Side-chain variants of a minibinder against a DUF5405 domain-containing protein

The starting design was a 79-residue minibinder of three helices. Its third helix lay along a largely hydrophobic, mostly helical face of the target, a DUF5405 domain-containing protein, with further contacts from the other two helices and a loop.

Target sequence: MHIKIGEKHVVTSDSLQFILNEVKVSQKGKSEGQERLEPIAYYPTITQLVEGLIKRNIGEAQINSFTSLAAEINRIGKLCQAAFSVTSGNKVKP

Starting design: SPEKDAERRVVADQRRLARQAPDLQRQVTPVLDEIEAILPADEETPGDIARLLEHQIRALTLIVAFMMREREREHGLHD

Predicted structure:
């Protein structure tokens, strides 16, 4: 499993767990733009990983109204939708 | 109120998305019902915002986890 979510996060997995990684980008000229993955959290299930990712994004936003909450929920939903490349008809076409 | 309408639109979109799968719809509907129970409140208290946020985190978690599992299944079946 290798799923990039937004610019800063990549989900990977091994035989035991799901891994939330942060993308680190070299700022030096020799290796400028080189990406590496730094594991920042480990979860036994996809659901727990997703909850942790959403809470991290919410904790960085200043949510102080129903409008700012709605905007942030929509933003995170769009990031995940784009990251998963989910298209209709991947299974059986309805 | 315009602010509550924005949240109602989010909930409506989430209900529409959840209709794609019976298991998702079953899990997410009670959470969305709780959110709609909060929205008629007379004012936006910090407590109401916090309760709404908690339920929206759960609703979004269920939806996104479903999407991620669907992508993982497609990778295993597509090749």
């Amino acid at each position: 499993m290798h799923i990039k979510i937004g610019e800063k996060h990549v989900v990977t997995s091994d035989s035991l767990q799901f891994i939330l990684n942060e993308v680190k980008v070299s700022q030096k000229g020799k290796s400028e733009g080189q990406e590496r993955l730094e594991p920042i959290a480990y979860y036994p299930t996809i659901t727990q990983l997703v909850e942790g990712l959403i809470k991290r994004n919410i904790g960085e936003a200043q949510i102080n109204s129903f409008t700012s909450l709605a905007a942030e929920i929509n933003r995170i939903g769009k990031l995940c939708q784009a990251a998963f490349s989910v298209t209709s008809g991947n299974k059986v076409k309805p | 109120s315009p602010e509550k309408d924005a949240e109602r639109r989010v909930v409506a979109d989430q209900r529409r998305l959840a209709r794609q799968a019976p298991d998702l719809q079953r899990q997410v509907t009670p959470v969305l019902d709780e959110i709609e129970a909060i929205l008629p409140a007379d004012e936006e208290t910090p407590g109401d915002i916090a309760r709404l946020l908690e339920h929206q985190i759960r609703a979004l978690t269920l939806i996104v986890a479903f999407m991620m599992r669907e992508r993982e299944r497609e990778h295993g079946l597509h090749d």

All structures and effects on binding were computed, and none was tested by experiment. Each design was made from, and compared with, the best one up to that point, termed the baseline.

The mutation L60->E was predicted to be detrimental to binding. In the middle of the binder's third helix, L60 had rested against target I54, I73 and I76. The mutant could not be placed reliably, probably because three isoleucines offer nothing to compensate for burying a carboxylate.

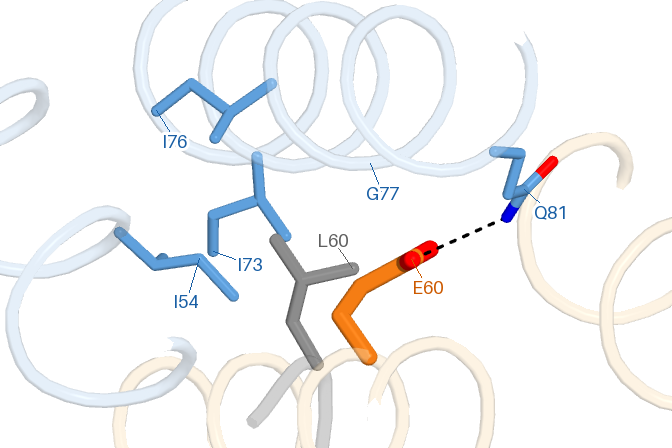
L60->E near target I54, I73 and I76, with the old side chain in gray, the new in orange and target residues in blue. These views use one predicted model apiece and draw its polar contacts as dashes; the text goes by what most predictions agree on, which may be fewer bonds.

For L53->P/R71->E, the computed effect was unfavorable. Binder L53 had contacted target I58 and L69, while binder R71 had met target I3 and F84 and hydrogen-bonded to the A83 backbone. No dependable complex emerged. Proline may have distorted the third helix, but its effect could not be separated from the charge reversal.

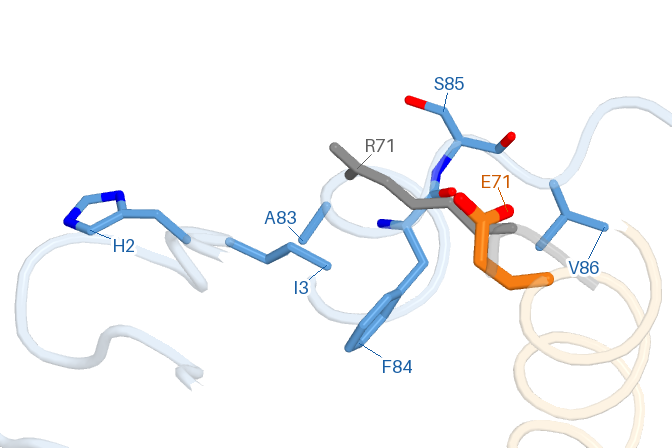
R71->E near target I3, A83 and F84.

With R71->F/D79->Q, the design ranked above the baseline in predicted binding. Binder F71 gave up the backbone hydrogen bond but stayed against target I3 and F84, and binder R69 gained contact with target I46. The binder's terminal residue 79 made no persistent contact in either form. An aromatic ring suiting a nonpolar patch was thus the likelier explanation, although neither mutation was tried alone. Both were carried forward.

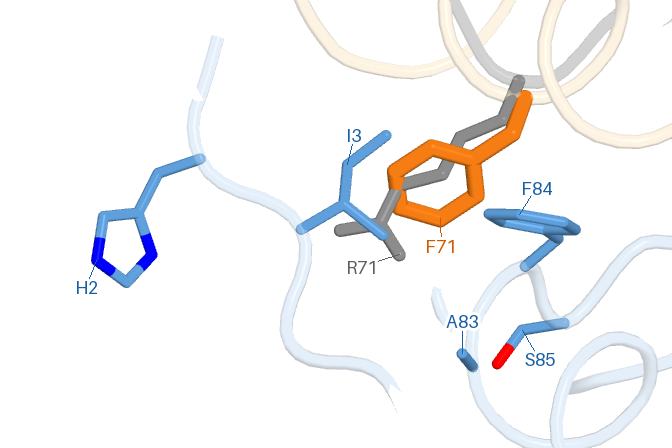
R71->F beside target I3 and F84.

When A6->I/A65->I was applied, predicted binding fell sharply, and the binder's placement became uncertain. In its first helix, A6 had only grazed target A70; in its third, A65 had sat against target T47 and V50. Either site, or both, may have lacked room for a branched side chain.

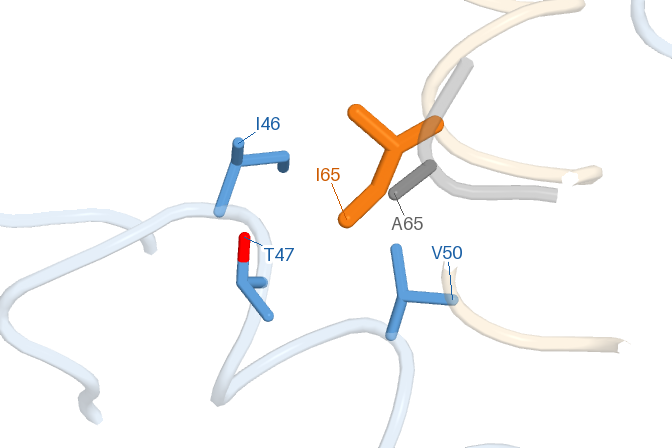
A65->I beside target I46, T47 and V50.

V64->Y was notable for severely impairing modelled binding. Binder V64, on the third helix, had fitted against target V50 and C80. The mutant gave no trustworthy arrangement, suggesting that a phenol ring was too large for this central site.

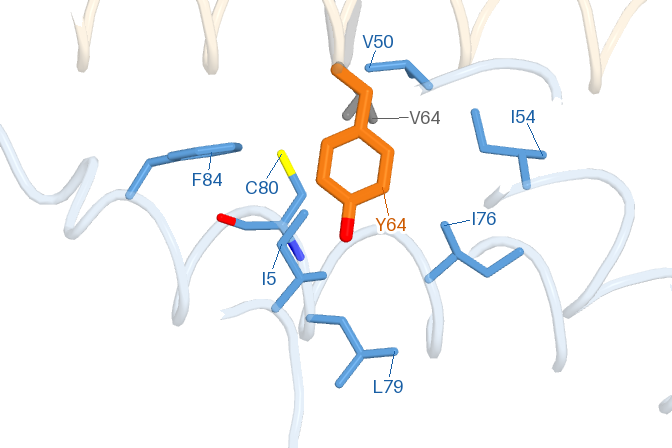
V64->Y among target V50, C80 and F84.

A6->K was predicted to be strongly detrimental, and no binding position could be assigned with confidence. The marginal contact between binder A6 and target A70 did not explain so large a loss. Crowding by a longer side chain was one possibility, compatible with the earlier design containing isoleucine here.

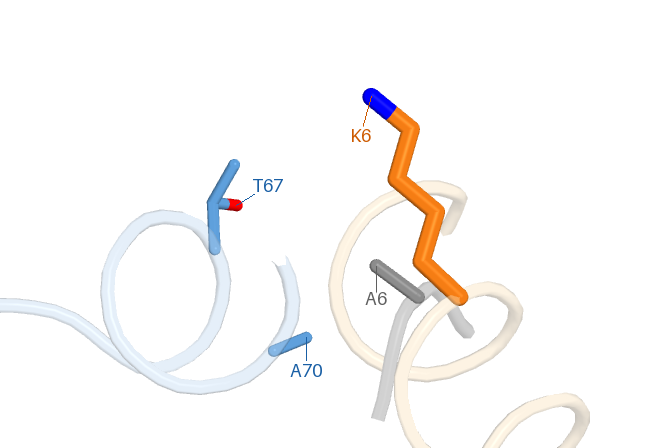
A6->K near target T67 and A70.

The computed effect of E44->R/L53->A was unfavorable. The binder's loop residue E44 had lain against target F66, and its L53 against target I58 and L69. The mutant's docking was unresolved, and the loss could have reflected the reversed charge, the reduced hydrophobic surface or both.

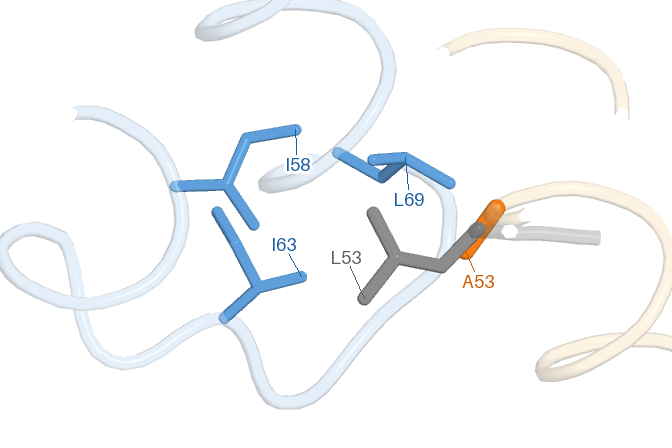
L53->A, from the double mutant, near target I58, I63 and L69.

With H75->R, the design fell below the baseline in predicted binding. Near the end of the binder's third helix, histidine had contacted target V92, whereas arginine only brushed target H2 and I3. Binder M68 picked up target I3, but this apparently did not offset the lost packing.

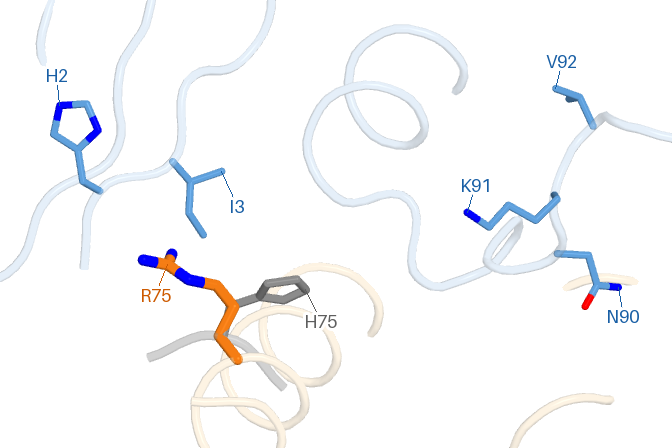
H75->R near target H2, I3 and V92.

When F71->Y was introduced, expected binding stayed level. Both rings at this binder position lay against target I3 and F84, so the hydroxyl seemed to be tolerated without adding anything. The baseline kept phenylalanine.

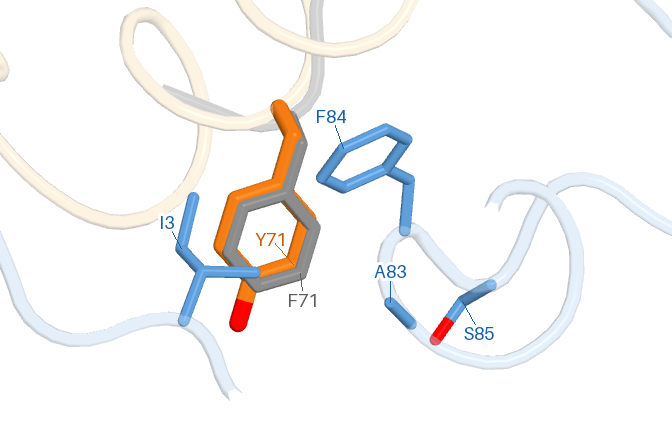
F71->Y beside target I3 and F84.

M67->F was of interest because it weakened modelled binding. On the binder's third helix, M67 had lain across target C80, Q81 and F84. The mutant had no well-defined fit, perhaps because a rigid ring could not follow this surface as flexible methionine did.

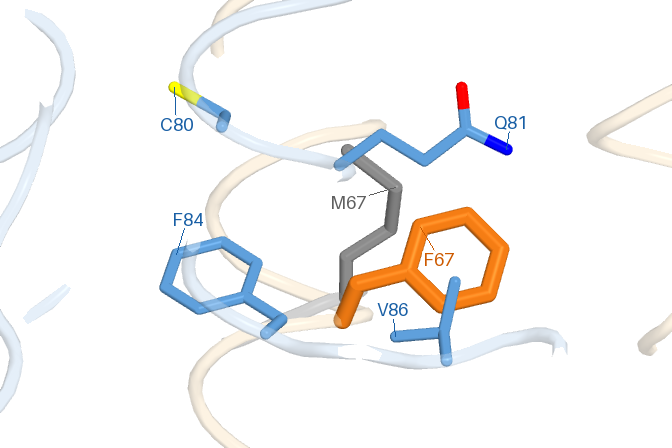
M67->F beside target C80, Q81 and F84.

Q56->M/F71->V was predicted to be highly detrimental, leaving no reliable model of the complex. Binder Q56 had contacted target I73, and binder F71 had covered target I3 and F84. Valine may have been too short to replace the ring, although a cost from methionine could not be excluded.

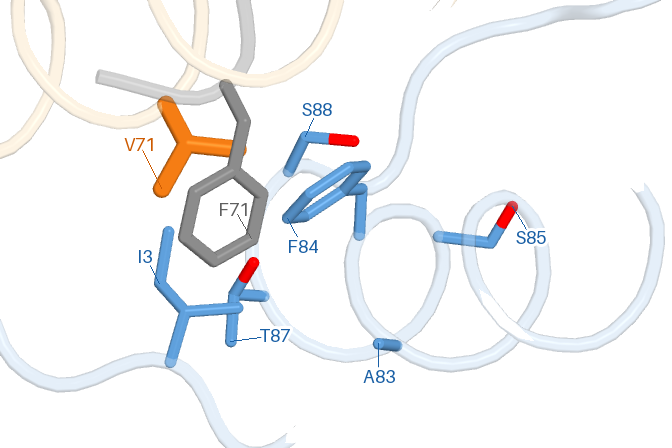
F71->V near target I3 and F84.

For E7->V, the computed effect was favorable. Glutamate in the binder's first helix had only skimmed target F66, L69 and A70. Valine settled against F66, and binder Q56 gained contact with target L69. Replacing a charge with a nonpolar group probably suited the surroundings of the aromatic ring. This design became the baseline.

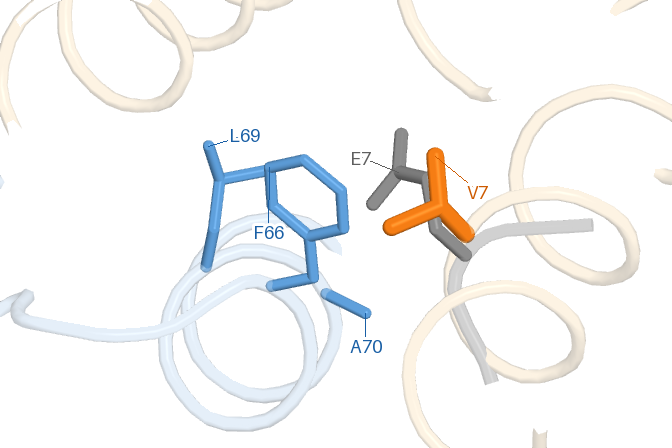
E7->V near target F66, L69 and A70.

With L53->A alone, the design ranked far below the new baseline in predicted binding. Binder L53 had bridged target I58, I63 and L69, and without it no convincing orientation was found. A methyl group presumably left this hydrophobic site underfilled, which may also have contributed to the earlier double mutant containing it.

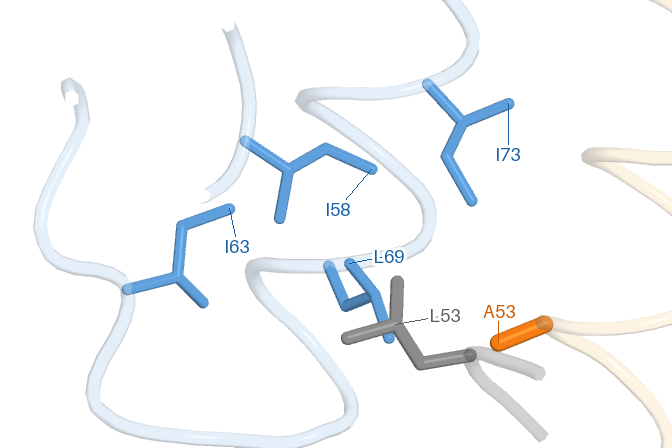
L53->A among target I58, I63, L69 and I73.

When E44->R was applied alone, predicted binding dropped steeply. Binder E44 had both touched target F66 and hydrogen-bonded to its backbone. Arginine kept the contact but not the bond, and binder K4, V7 and L39 all lost contact with F66. The glutamate's hydrogen bond therefore appeared to hold this part of the binder in position around the ring.

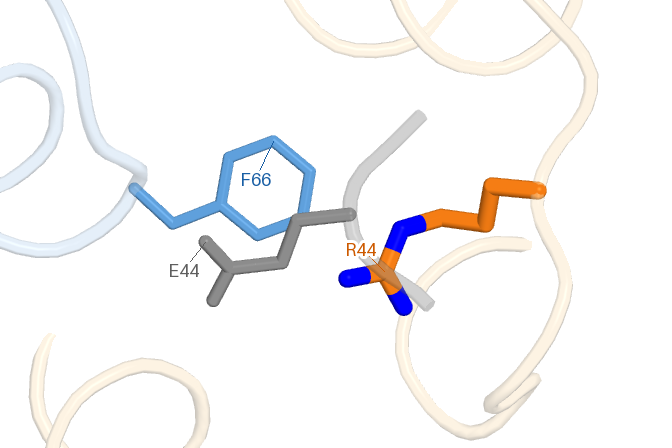
E44->R beside target F66, with the old binder superimposed on the new pose.

E72->M was notable for greatly improving modelled binding. Late in the binder's third helix, glutamate had contacted only target M1, whereas methionine also reached F18, I46 and V92. Nearby, binder M68 exchanged target V11 and V50 for F18 and L49. Binder A65 lost target T47, and binder A6 gained target T67. A flexible nonpolar chain probably filled a hydrophobic recess poorly suited to a carboxylate. The mutation was carried forward.

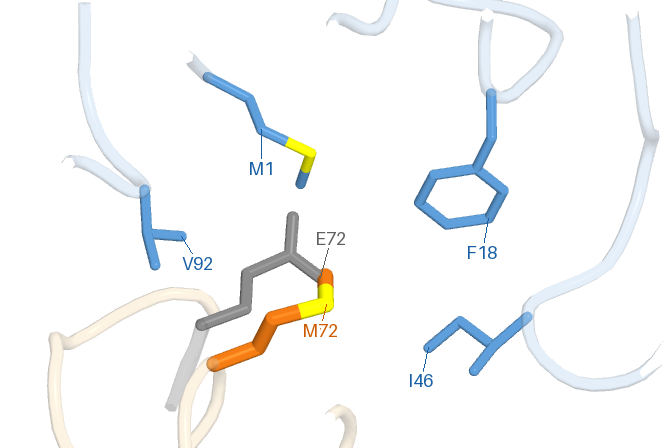
E72->M among target M1, F18, I46 and V92.

V7->M was predicted to be neutral for binding. This binder side chain moved from target F66 to L69 and A70, while binder E3 lost its hydrogen bonds to target F66 and T67. The new packing may have balanced those losses, and valine was retained.

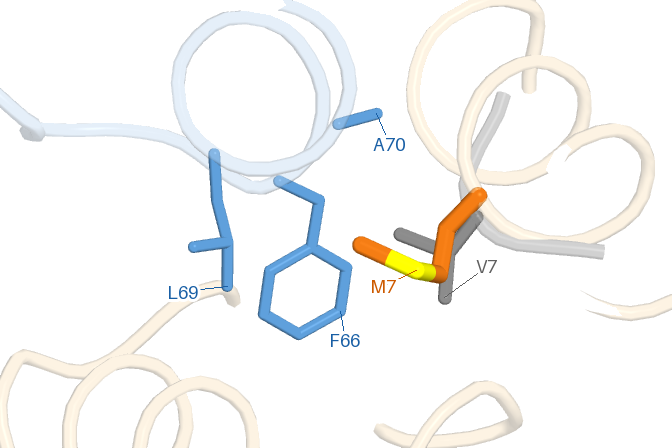
V7->M near target F66, L69 and A70.

The computed effect of K4->R was neutral. In the binder's first helix, either long, basic side chain lay against target F66, consistent with a conservative exchange. The baseline kept lysine.

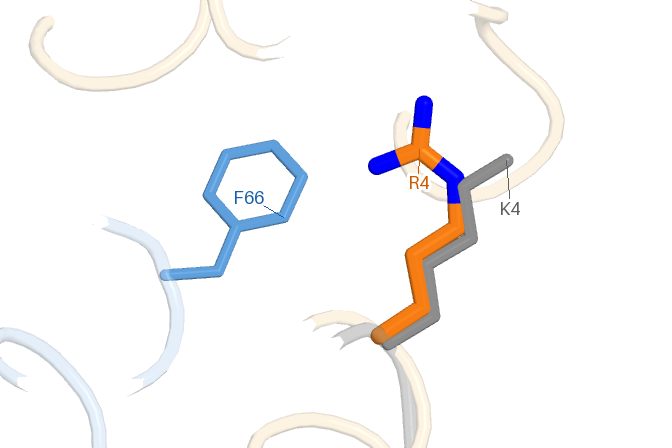
K4->R beside target F66.

With G76->P, the design ranked alongside the baseline in predicted binding. In the binder's tail, glycine had made glancing contact with target K93, and proline did little more with target V92. The position seemed peripheral, and the mutation was not kept.

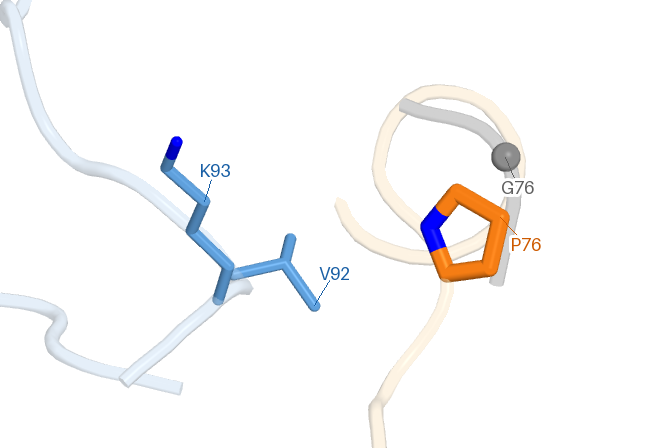
G76->P near target V92 and K93.

The best design overall carried E7->V/R71->F/E72->M/D79->Q. It was predicted to bind far better than the starting design, and its interface was modelled with confidence.

Final design: SPEKDAVRRVVADQRRLARQAPDLQRQVTPVLDEIEAILPADEETPGDIARLLEHQIRALTLIVAFMMREFMREHGLHQ

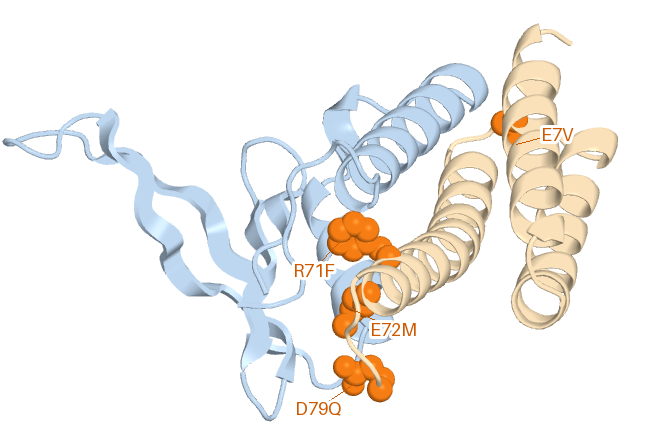
The final complex, with the target in pale blue, the binder in pale orange and side chains differing from the start as orange spheres.

Taken together, the predictions favored a third helix whose nonpolar side chains matched the target in size: leucine at binder position 53 against target I63 and L69, leucine at 60 against target I54, I73 and I76, a compact valine at 64 and a flexible methionine at 67. Farther along, they favored phenylalanine or tyrosine at 71 against target I3 and F84, methionine at 72 reaching target F18 and I46, and histidine over arginine at 75. Around target F66, they preferred a nonpolar residue at binder position 7 and a hydrogen-bonding glutamate at 44, with alanine kept at 6. Binder positions 4 and 76 tolerated the exchanges tried. The features to avoid in the binder, according to the models, were glutamate at 7, 60 or 72, lysine at 6, arginine at 44, aromatic bulk at 64 or 67, and a shortened side chain at 53.